# Substitutions in a minibinder against hedgehog galectin

The target is galectin from Erinaceus europaeus: MAQTSSSVHVPYVIPLPNGIDLGGVVKIRGTVPQFSDRFIVDLMCSMGQDPDIALHFNPRFDQNKVVFNIRKNGSWGTEEFGQGFPFRHGQAFEIMIIADQQGFKVVIGDQKYHHFRYRIPLSEVSRLGVSGNVMLESVNIF

The starting binder is: QEERDFSMSEATLRELLEALEQRSEDYFRIFRLFLSTDDEDDPEFREKLRSKFLRIAEAYRELFRLFRREEREQR

Folding the sequences together gives this model.
């Protein structure tokens, strides 16, 4: 079997039929292409073309910032920004998103990066999406 | 369908062990990052992490039990 996580198609969307439990972890491994402008990891709440998004995680090379937000009823909320830009063109990365009692704890590599407090209840998360200019190797939820 | 599938291939058992080792490493990294008490205010989160470690220990015990059963019935 020759397929690997590095051959995972983007955009990549999977259902989370049991959601994400308290203490649950989403681990994403990938590589940033040499000329990537942005990529996105979304924890979405429903099916359809404009779902609510409980966590929108958006590294932006073109702005040198990592944006965190929600989307609710077709509108973006107030942006939060991570401190520093822990991604490099051409480099592999690992992101862990950990569902804590008060929010998502985001770990990049071996470093705590950002704590995004819930604005949409964790219990509403039912899908995971990865999109934008990124090479996706794997997604593990545990 | 009761089946005595004690003859799981060695390759399958190795795959299960590798997956378990990777999961154990992931939780250990998370636990180490969030062990500090000065910026951690959620004992329920710590308990959830502890319970996941305990489940991993149980999974190791079950895997080794299957491995010993396989040895007895093959040889």

All structures and binding effects described here are computed, and none has been measured.

## Variant 1: D26P

D26P is predicted to weaken binding greatly. The binder's Asp26, in helix 1, forms a salt bridge with target Lys27 and rests against Met96 and Phe142. With proline, no reliable binding arrangement emerges. Proline removes the charge and lacks the amide hydrogen that a helix uses, so either change could be responsible. Asp26 stays.

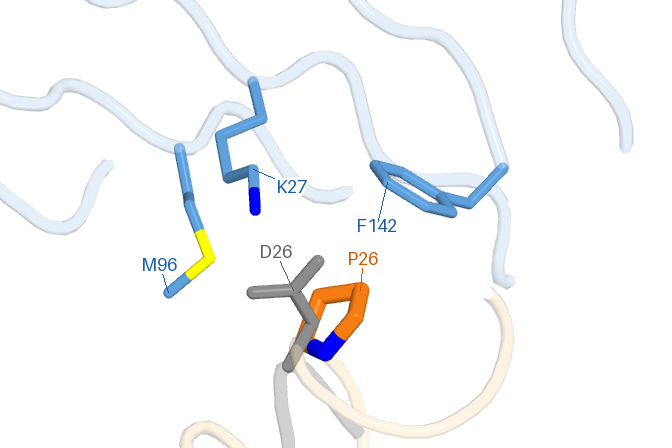
D26P beside target Lys27, Met96 and Phe142, with the old side chain gray, the new one orange and target residues blue. The close-ups each come from a single predicted structure, whose polar contacts are dashed; some don't hold up in repeat predictions, and the text doesn't count them.

## Variant 2: R23M

Predicted affinity decreases with R23M. Arginine and methionine at this helix 1 position both touch target Phe142, so the contacts do not explain the difference. The starting sequence remains the best design so far.

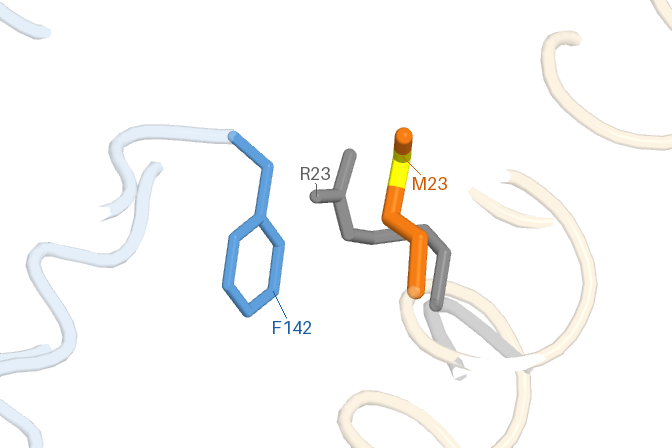
R23M next to target Phe142.

## Variant 3: Y27F, F34W and E40P

Together, Y27F, F34W and E40P sharply lower predicted affinity. In helix 1, the binder's Tyr27 lies against target Phe142, and its Phe34 covers target Ile98, Lys105, Val107 and Lys112. Binder Glu40, in the following loop, pairs with target Lys105.

The variant removes a hydroxyl, enlarges a ring and exchanges a charge for a rigid proline, and it cannot be placed on the target with confidence. No single substitution can be blamed, and none is carried forward.

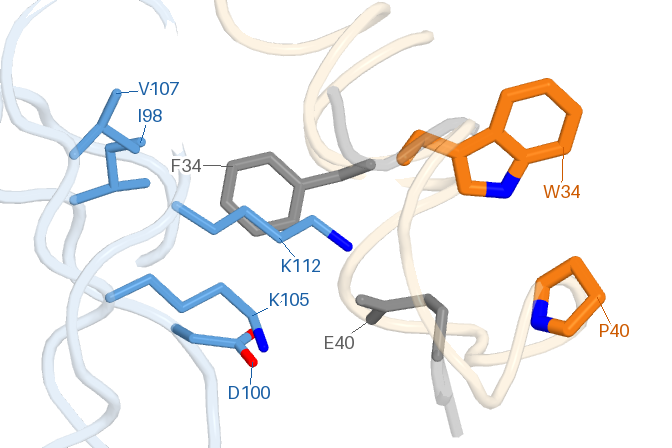
F34W and E40P laid onto the earlier design's pose, near target Ile98, Asp100, Lys105, Val107 and Lys112.

## Variant 4: Y27H, F34Q and F45L

The combination of Y27H, F34Q and F45L is predicted to weaken binding severely. Besides the two aromatic residues of helix 1 just described, it replaces the binder's Phe45, which reaches from helix 2 to target Gly23, Ile98, Asp100 and Lys105. No dependable pose results. Losing so much nonpolar surface at once is a plausible cause, although the effects cannot be separated. The starting design is kept.

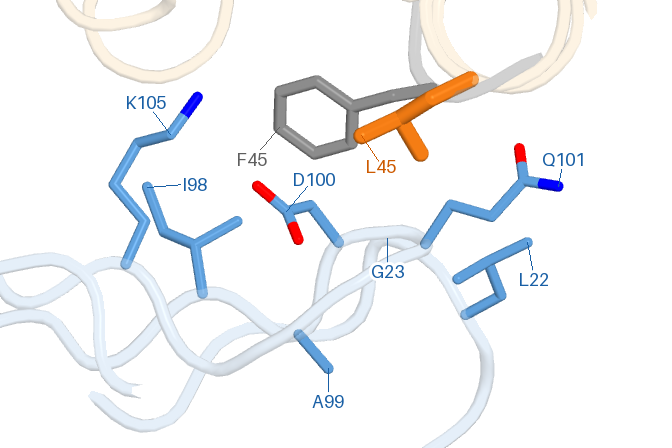
F45L among target Leu22, Gly23, Ile98, Asp100, Gln101 and Lys105.

## Variant 5: I56A

With I56A, predicted affinity increases. Neither isoleucine nor alanine at this helix 2 position makes lasting contact with the target, and elsewhere binder Phe34 loses touch with target Ile98. The contacts offer no explanation for the gain, though alanine's preference for helices might help the binder's fold. This variant becomes the best design so far.

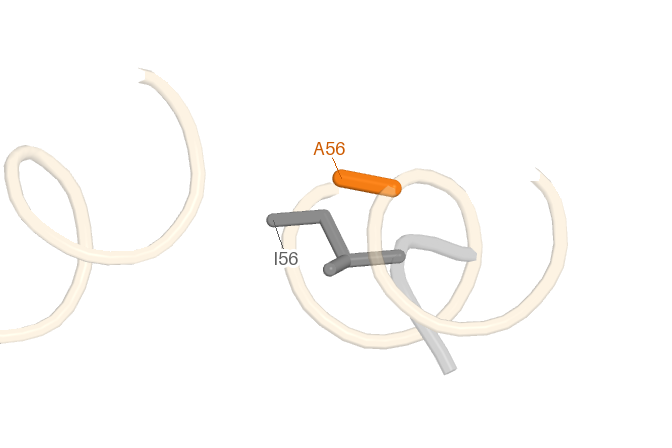
I56A, with no target residue close enough to be drawn.

## Variant 6: F34E

F34E lowers predicted affinity. The binder's phenylalanine lies across target Lys105, Val107 and Lys112. Glutamate forms salt bridges with both lysines but gives up the valine. Binder Leu33 also leaves target Asp110, while helix 2 gains contacts with target Leu22 and Gly23.

Lysine has a long hydrocarbon stem beneath its charge, and this patch appears to favor a ring over an acidic partner. Phe34 is retained.

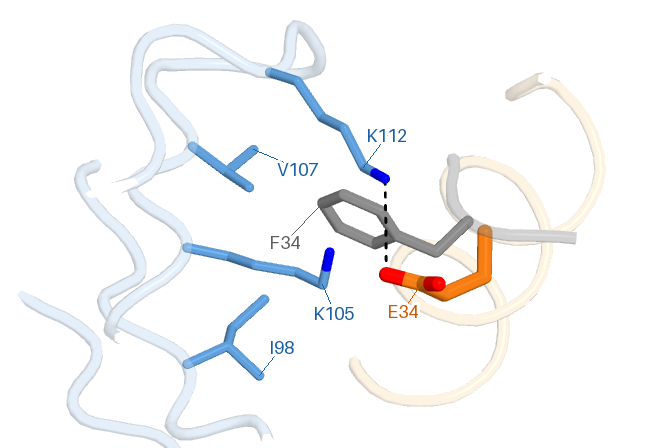
F34E facing target Ile98, Lys105, Val107 and Lys112.

## Variant 7: Y27L

A large drop in predicted affinity follows Y27L. The binder's Tyr27 meets target Phe142, whereas the leucine variant has no trustworthy placement. Leucine is hydrophobic too, which suggests that tyrosine's flat ring, its reach or its hydroxyl matters here. The substitution is discarded.

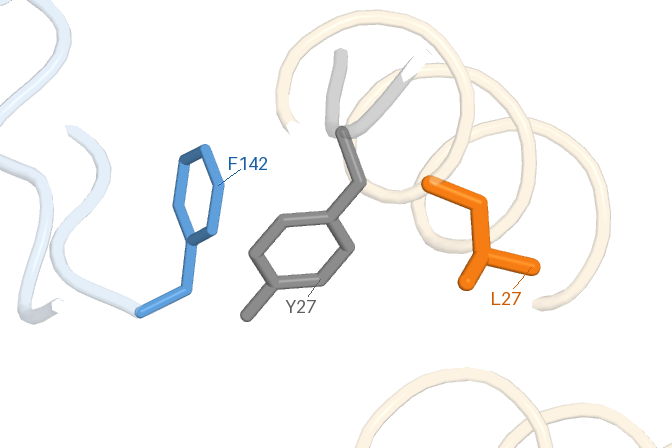
Y27L laid onto the earlier design's pose, beside target Phe142.

## Variant 8: F45V

F45V is predicted to weaken binding markedly. The binder's Phe45 sits against target Ile98, Asp100 and Lys105. Valine keeps Asp100 but otherwise touches the target's loop residues Leu22 and Gln101. Nearby contacts rearrange: binder Asp41 pairs with target Lys105, binder Phe34 trades target Val107 for Ile98, and binder Lys52 leaves target Gly23.

Valine is probably too short to reach the strands as the ring does, and it is also less suited to a helix. Phe45 stays.

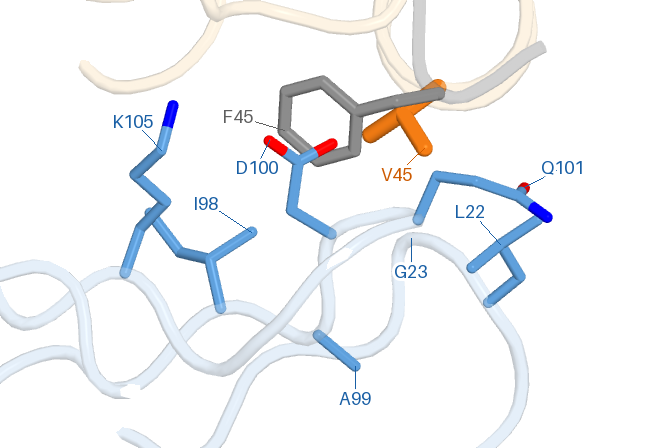
F45V with target Leu22, Ile98, Asp100, Gln101 and Lys105 around it.

## Variant 9: L49M

L49M is predicted to strengthen binding. Leucine at this helix 2 position has no consistent target partner, while methionine reaches target Gly23 and Ile98. Its longer, flexible chain plausibly fills space that branched leucine cannot. Binder Asp42 also gains a salt bridge to target Lys105, although binder Asp26 and Ile30 lose contact with target Met96 and Val25, respectively. The best design so far now carries I56A and L49M.

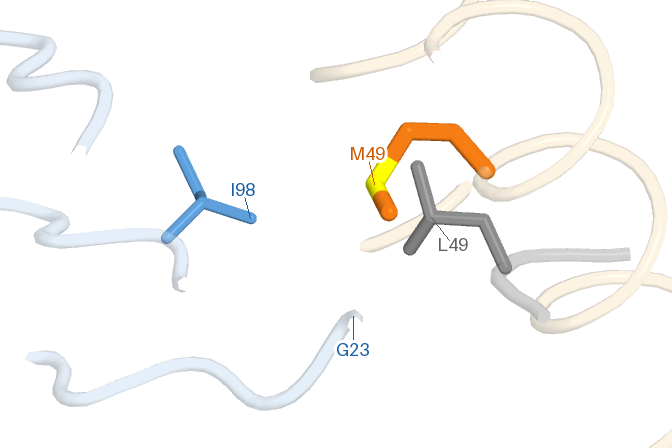
L49M near target Gly23 and Ile98.

## Variant 10: R23I, F34W and K48R

Predicted affinity increases when R23I, F34W and K48R are made together. Binder Ile23 keeps the contact with target Phe142, and binder Trp34 covers the same target Lys105, Val107 and Lys112 as phenylalanine. In helix 2, Lys48 only grazes target Gly23, whereas Arg48 lies against target Leu22 and Gly23 and forms a salt bridge with Asp100.

That new pairing is an attractive explanation, but no variant isolates it. F34W also appears in variant 3, which shows why a combination's result cannot be assigned to each member. All three substitutions are carried forward.

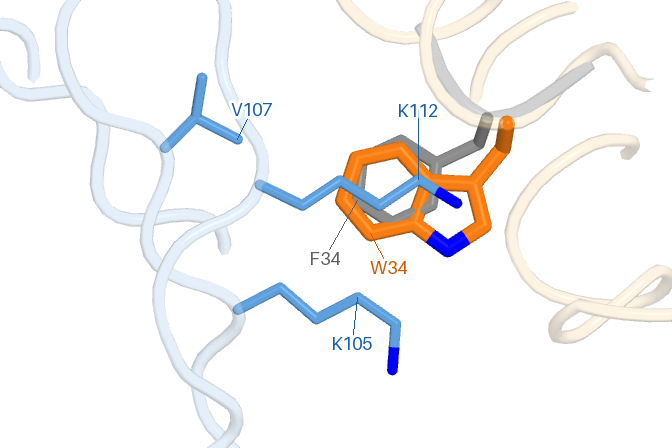
F34W against target Lys105, Val107 and Lys112.

## Variant 11: L16D

L16D leaves predicted affinity essentially unchanged. Neither side chain at this helix 1 position engages the target steadily, which may be why such a large chemical change is tolerated. Leu16 is kept.

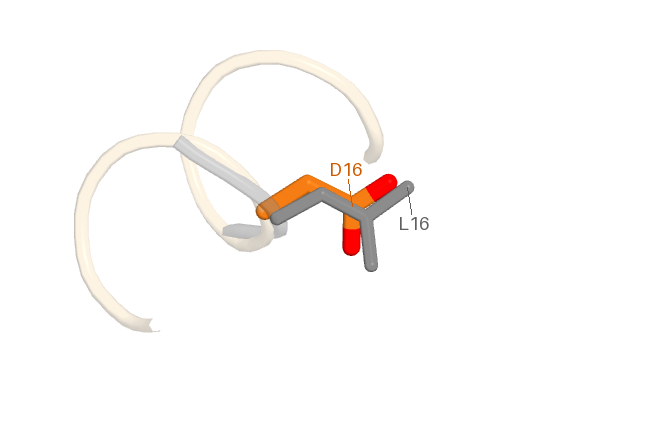
L16D, with no target residue near enough to show.

## Variant 12: A19Q

Binding is predicted to weaken with A19Q. Neither residue at this helix 1 position holds a target contact, yet the pose shifts. Binder Ile23 leaves target Phe142, and binder Tyr27 loses both its contact with target Val25 and its hydrogen bond to the backbone of Gly23. Binder Ile30 gains target Val25 and Phe142, and binder Leu33 gains target Ile98, apparently without compensating. The larger side chain seems to act indirectly, and Ala19 stays.

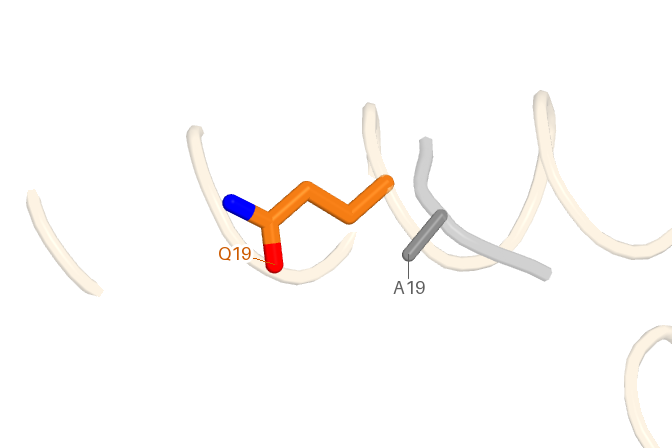
A19Q with the old binder laid onto the new pose and no target residue close enough to be drawn.

## Variant 13: K52R

K52R has no appreciable effect on predicted affinity. From helix 2, both lysine and arginine donate a hydrogen bond to the backbone of target Leu22 and rest against Gly23. The two long, basic side chains appear interchangeable, and Lys52 remains.

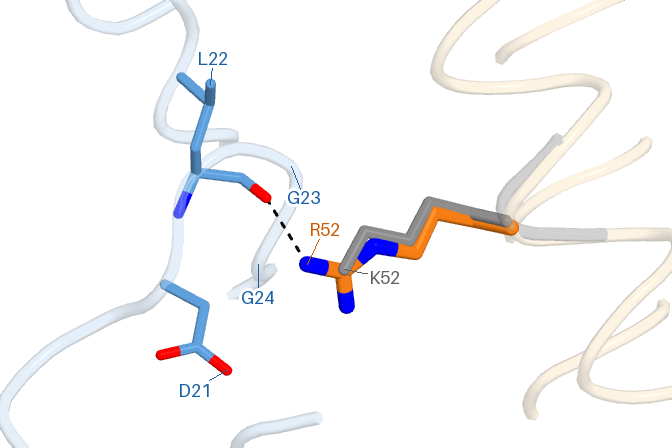
K52R beside target Asp21, Leu22, Gly23 and Gly24.

## Variant 14: D5E, A11R and K52R

With D5E, A11R and K52R combined, predicted affinity holds about level. Binder positions 5, in a loop, and 11, in helix 1, have no persistent target contacts before or after. Arg52 again reproduces lysine's interactions with target Leu22 and Gly23. The best design so far is unchanged.

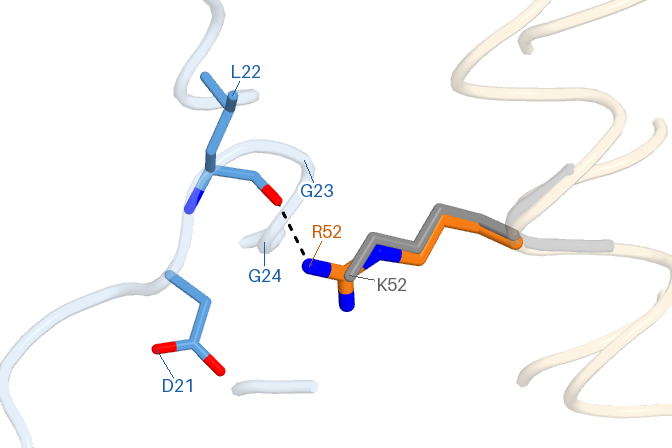
K52R in the combined variant, near target Asp21, Leu22, Gly23 and Gly24.

## Variant 15: R4A

R4A is predicted to leave binding much the same. This loop position near the binder's amino terminus has no stable target partner as either residue, consistent with its charge contributing little. The substitution is not adopted.

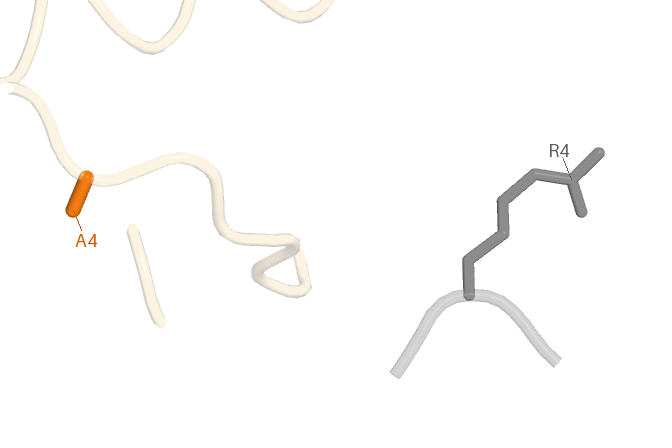
R4A with the old binder laid onto the new pose and no target residue within drawing range.

## Variant 16: R29S

Predicted affinity decreases steeply with R29S. The binder's Arg29, in helix 1, forms salt bridges with target Glu94 and Asp110, despite lying close to the target's own Arg29. Serine loses both bridges and only brushes target Met96. The attraction to the two acids appears to outweigh the nearby repulsion, and the binder keeps its arginine.

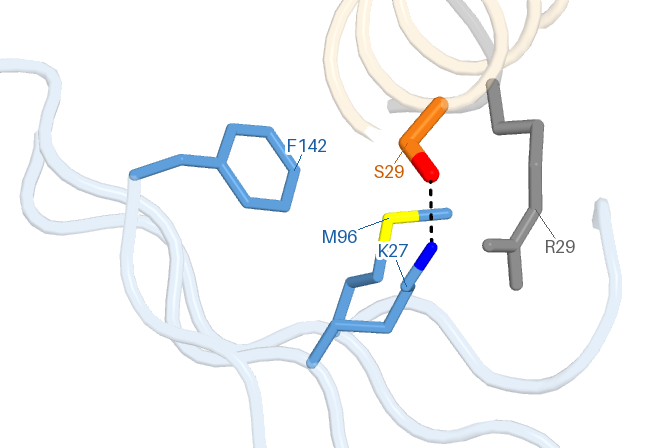
R29S with the old binder laid onto the new pose, near target Lys27, Met96 and Phe142.

## The final design and what this target favors

The best design overall is variant 10, which carries R23I, F34W, K48R, L49M and I56A and is predicted to bind far more strongly than the start.

Its sequence is: QEERDFSMSEATLRELLEALEQISEDYFRIFRLWLSTDDEDDPEFRERMRSKFLRAAEAYRELFRLFRREEREQR

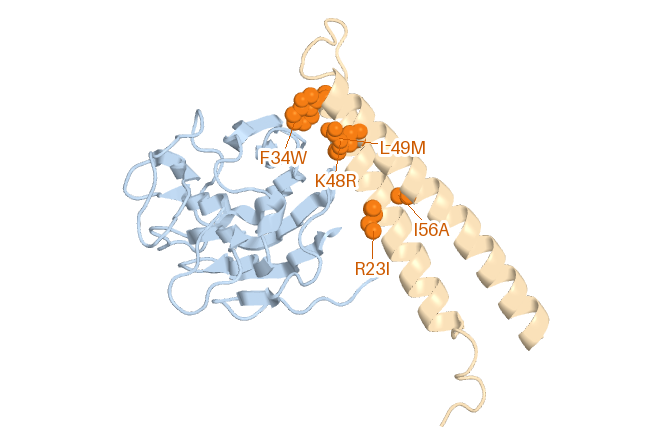
The final complex, with the target pale blue, the binder pale orange and side chains that differ from the start as orange spheres.

The predictions favor a binder that covers the target's strands with aromatic and other nonpolar side chains. Binder Tyr27 meets target Val25 and Phe142 and hydrogen bonds to the backbone at Gly23 and Phe142. A large ring at binder position 34 spans target Lys105, Val107 and Lys112, assisted by binder Leu33. The binder's Ile30, Phe45 and Met49 converge on target Ile98.

Around this core, the predictions favor complementary charges: binder Asp26 for target Lys27, binder Arg29 for target Glu94 and Asp110, and, with less direct evidence, binder Asp42 for target Lys105 and binder Arg48 for target Asp100. Either lysine or arginine serves at binder position 52, and alanine is preferred to isoleucine at 56.

They disfavor smaller aliphatic replacements for the binder's rings at 27 and 45, glutamate at 34, proline at 26, serine at 29, methionine at 23 and glutamine at 19.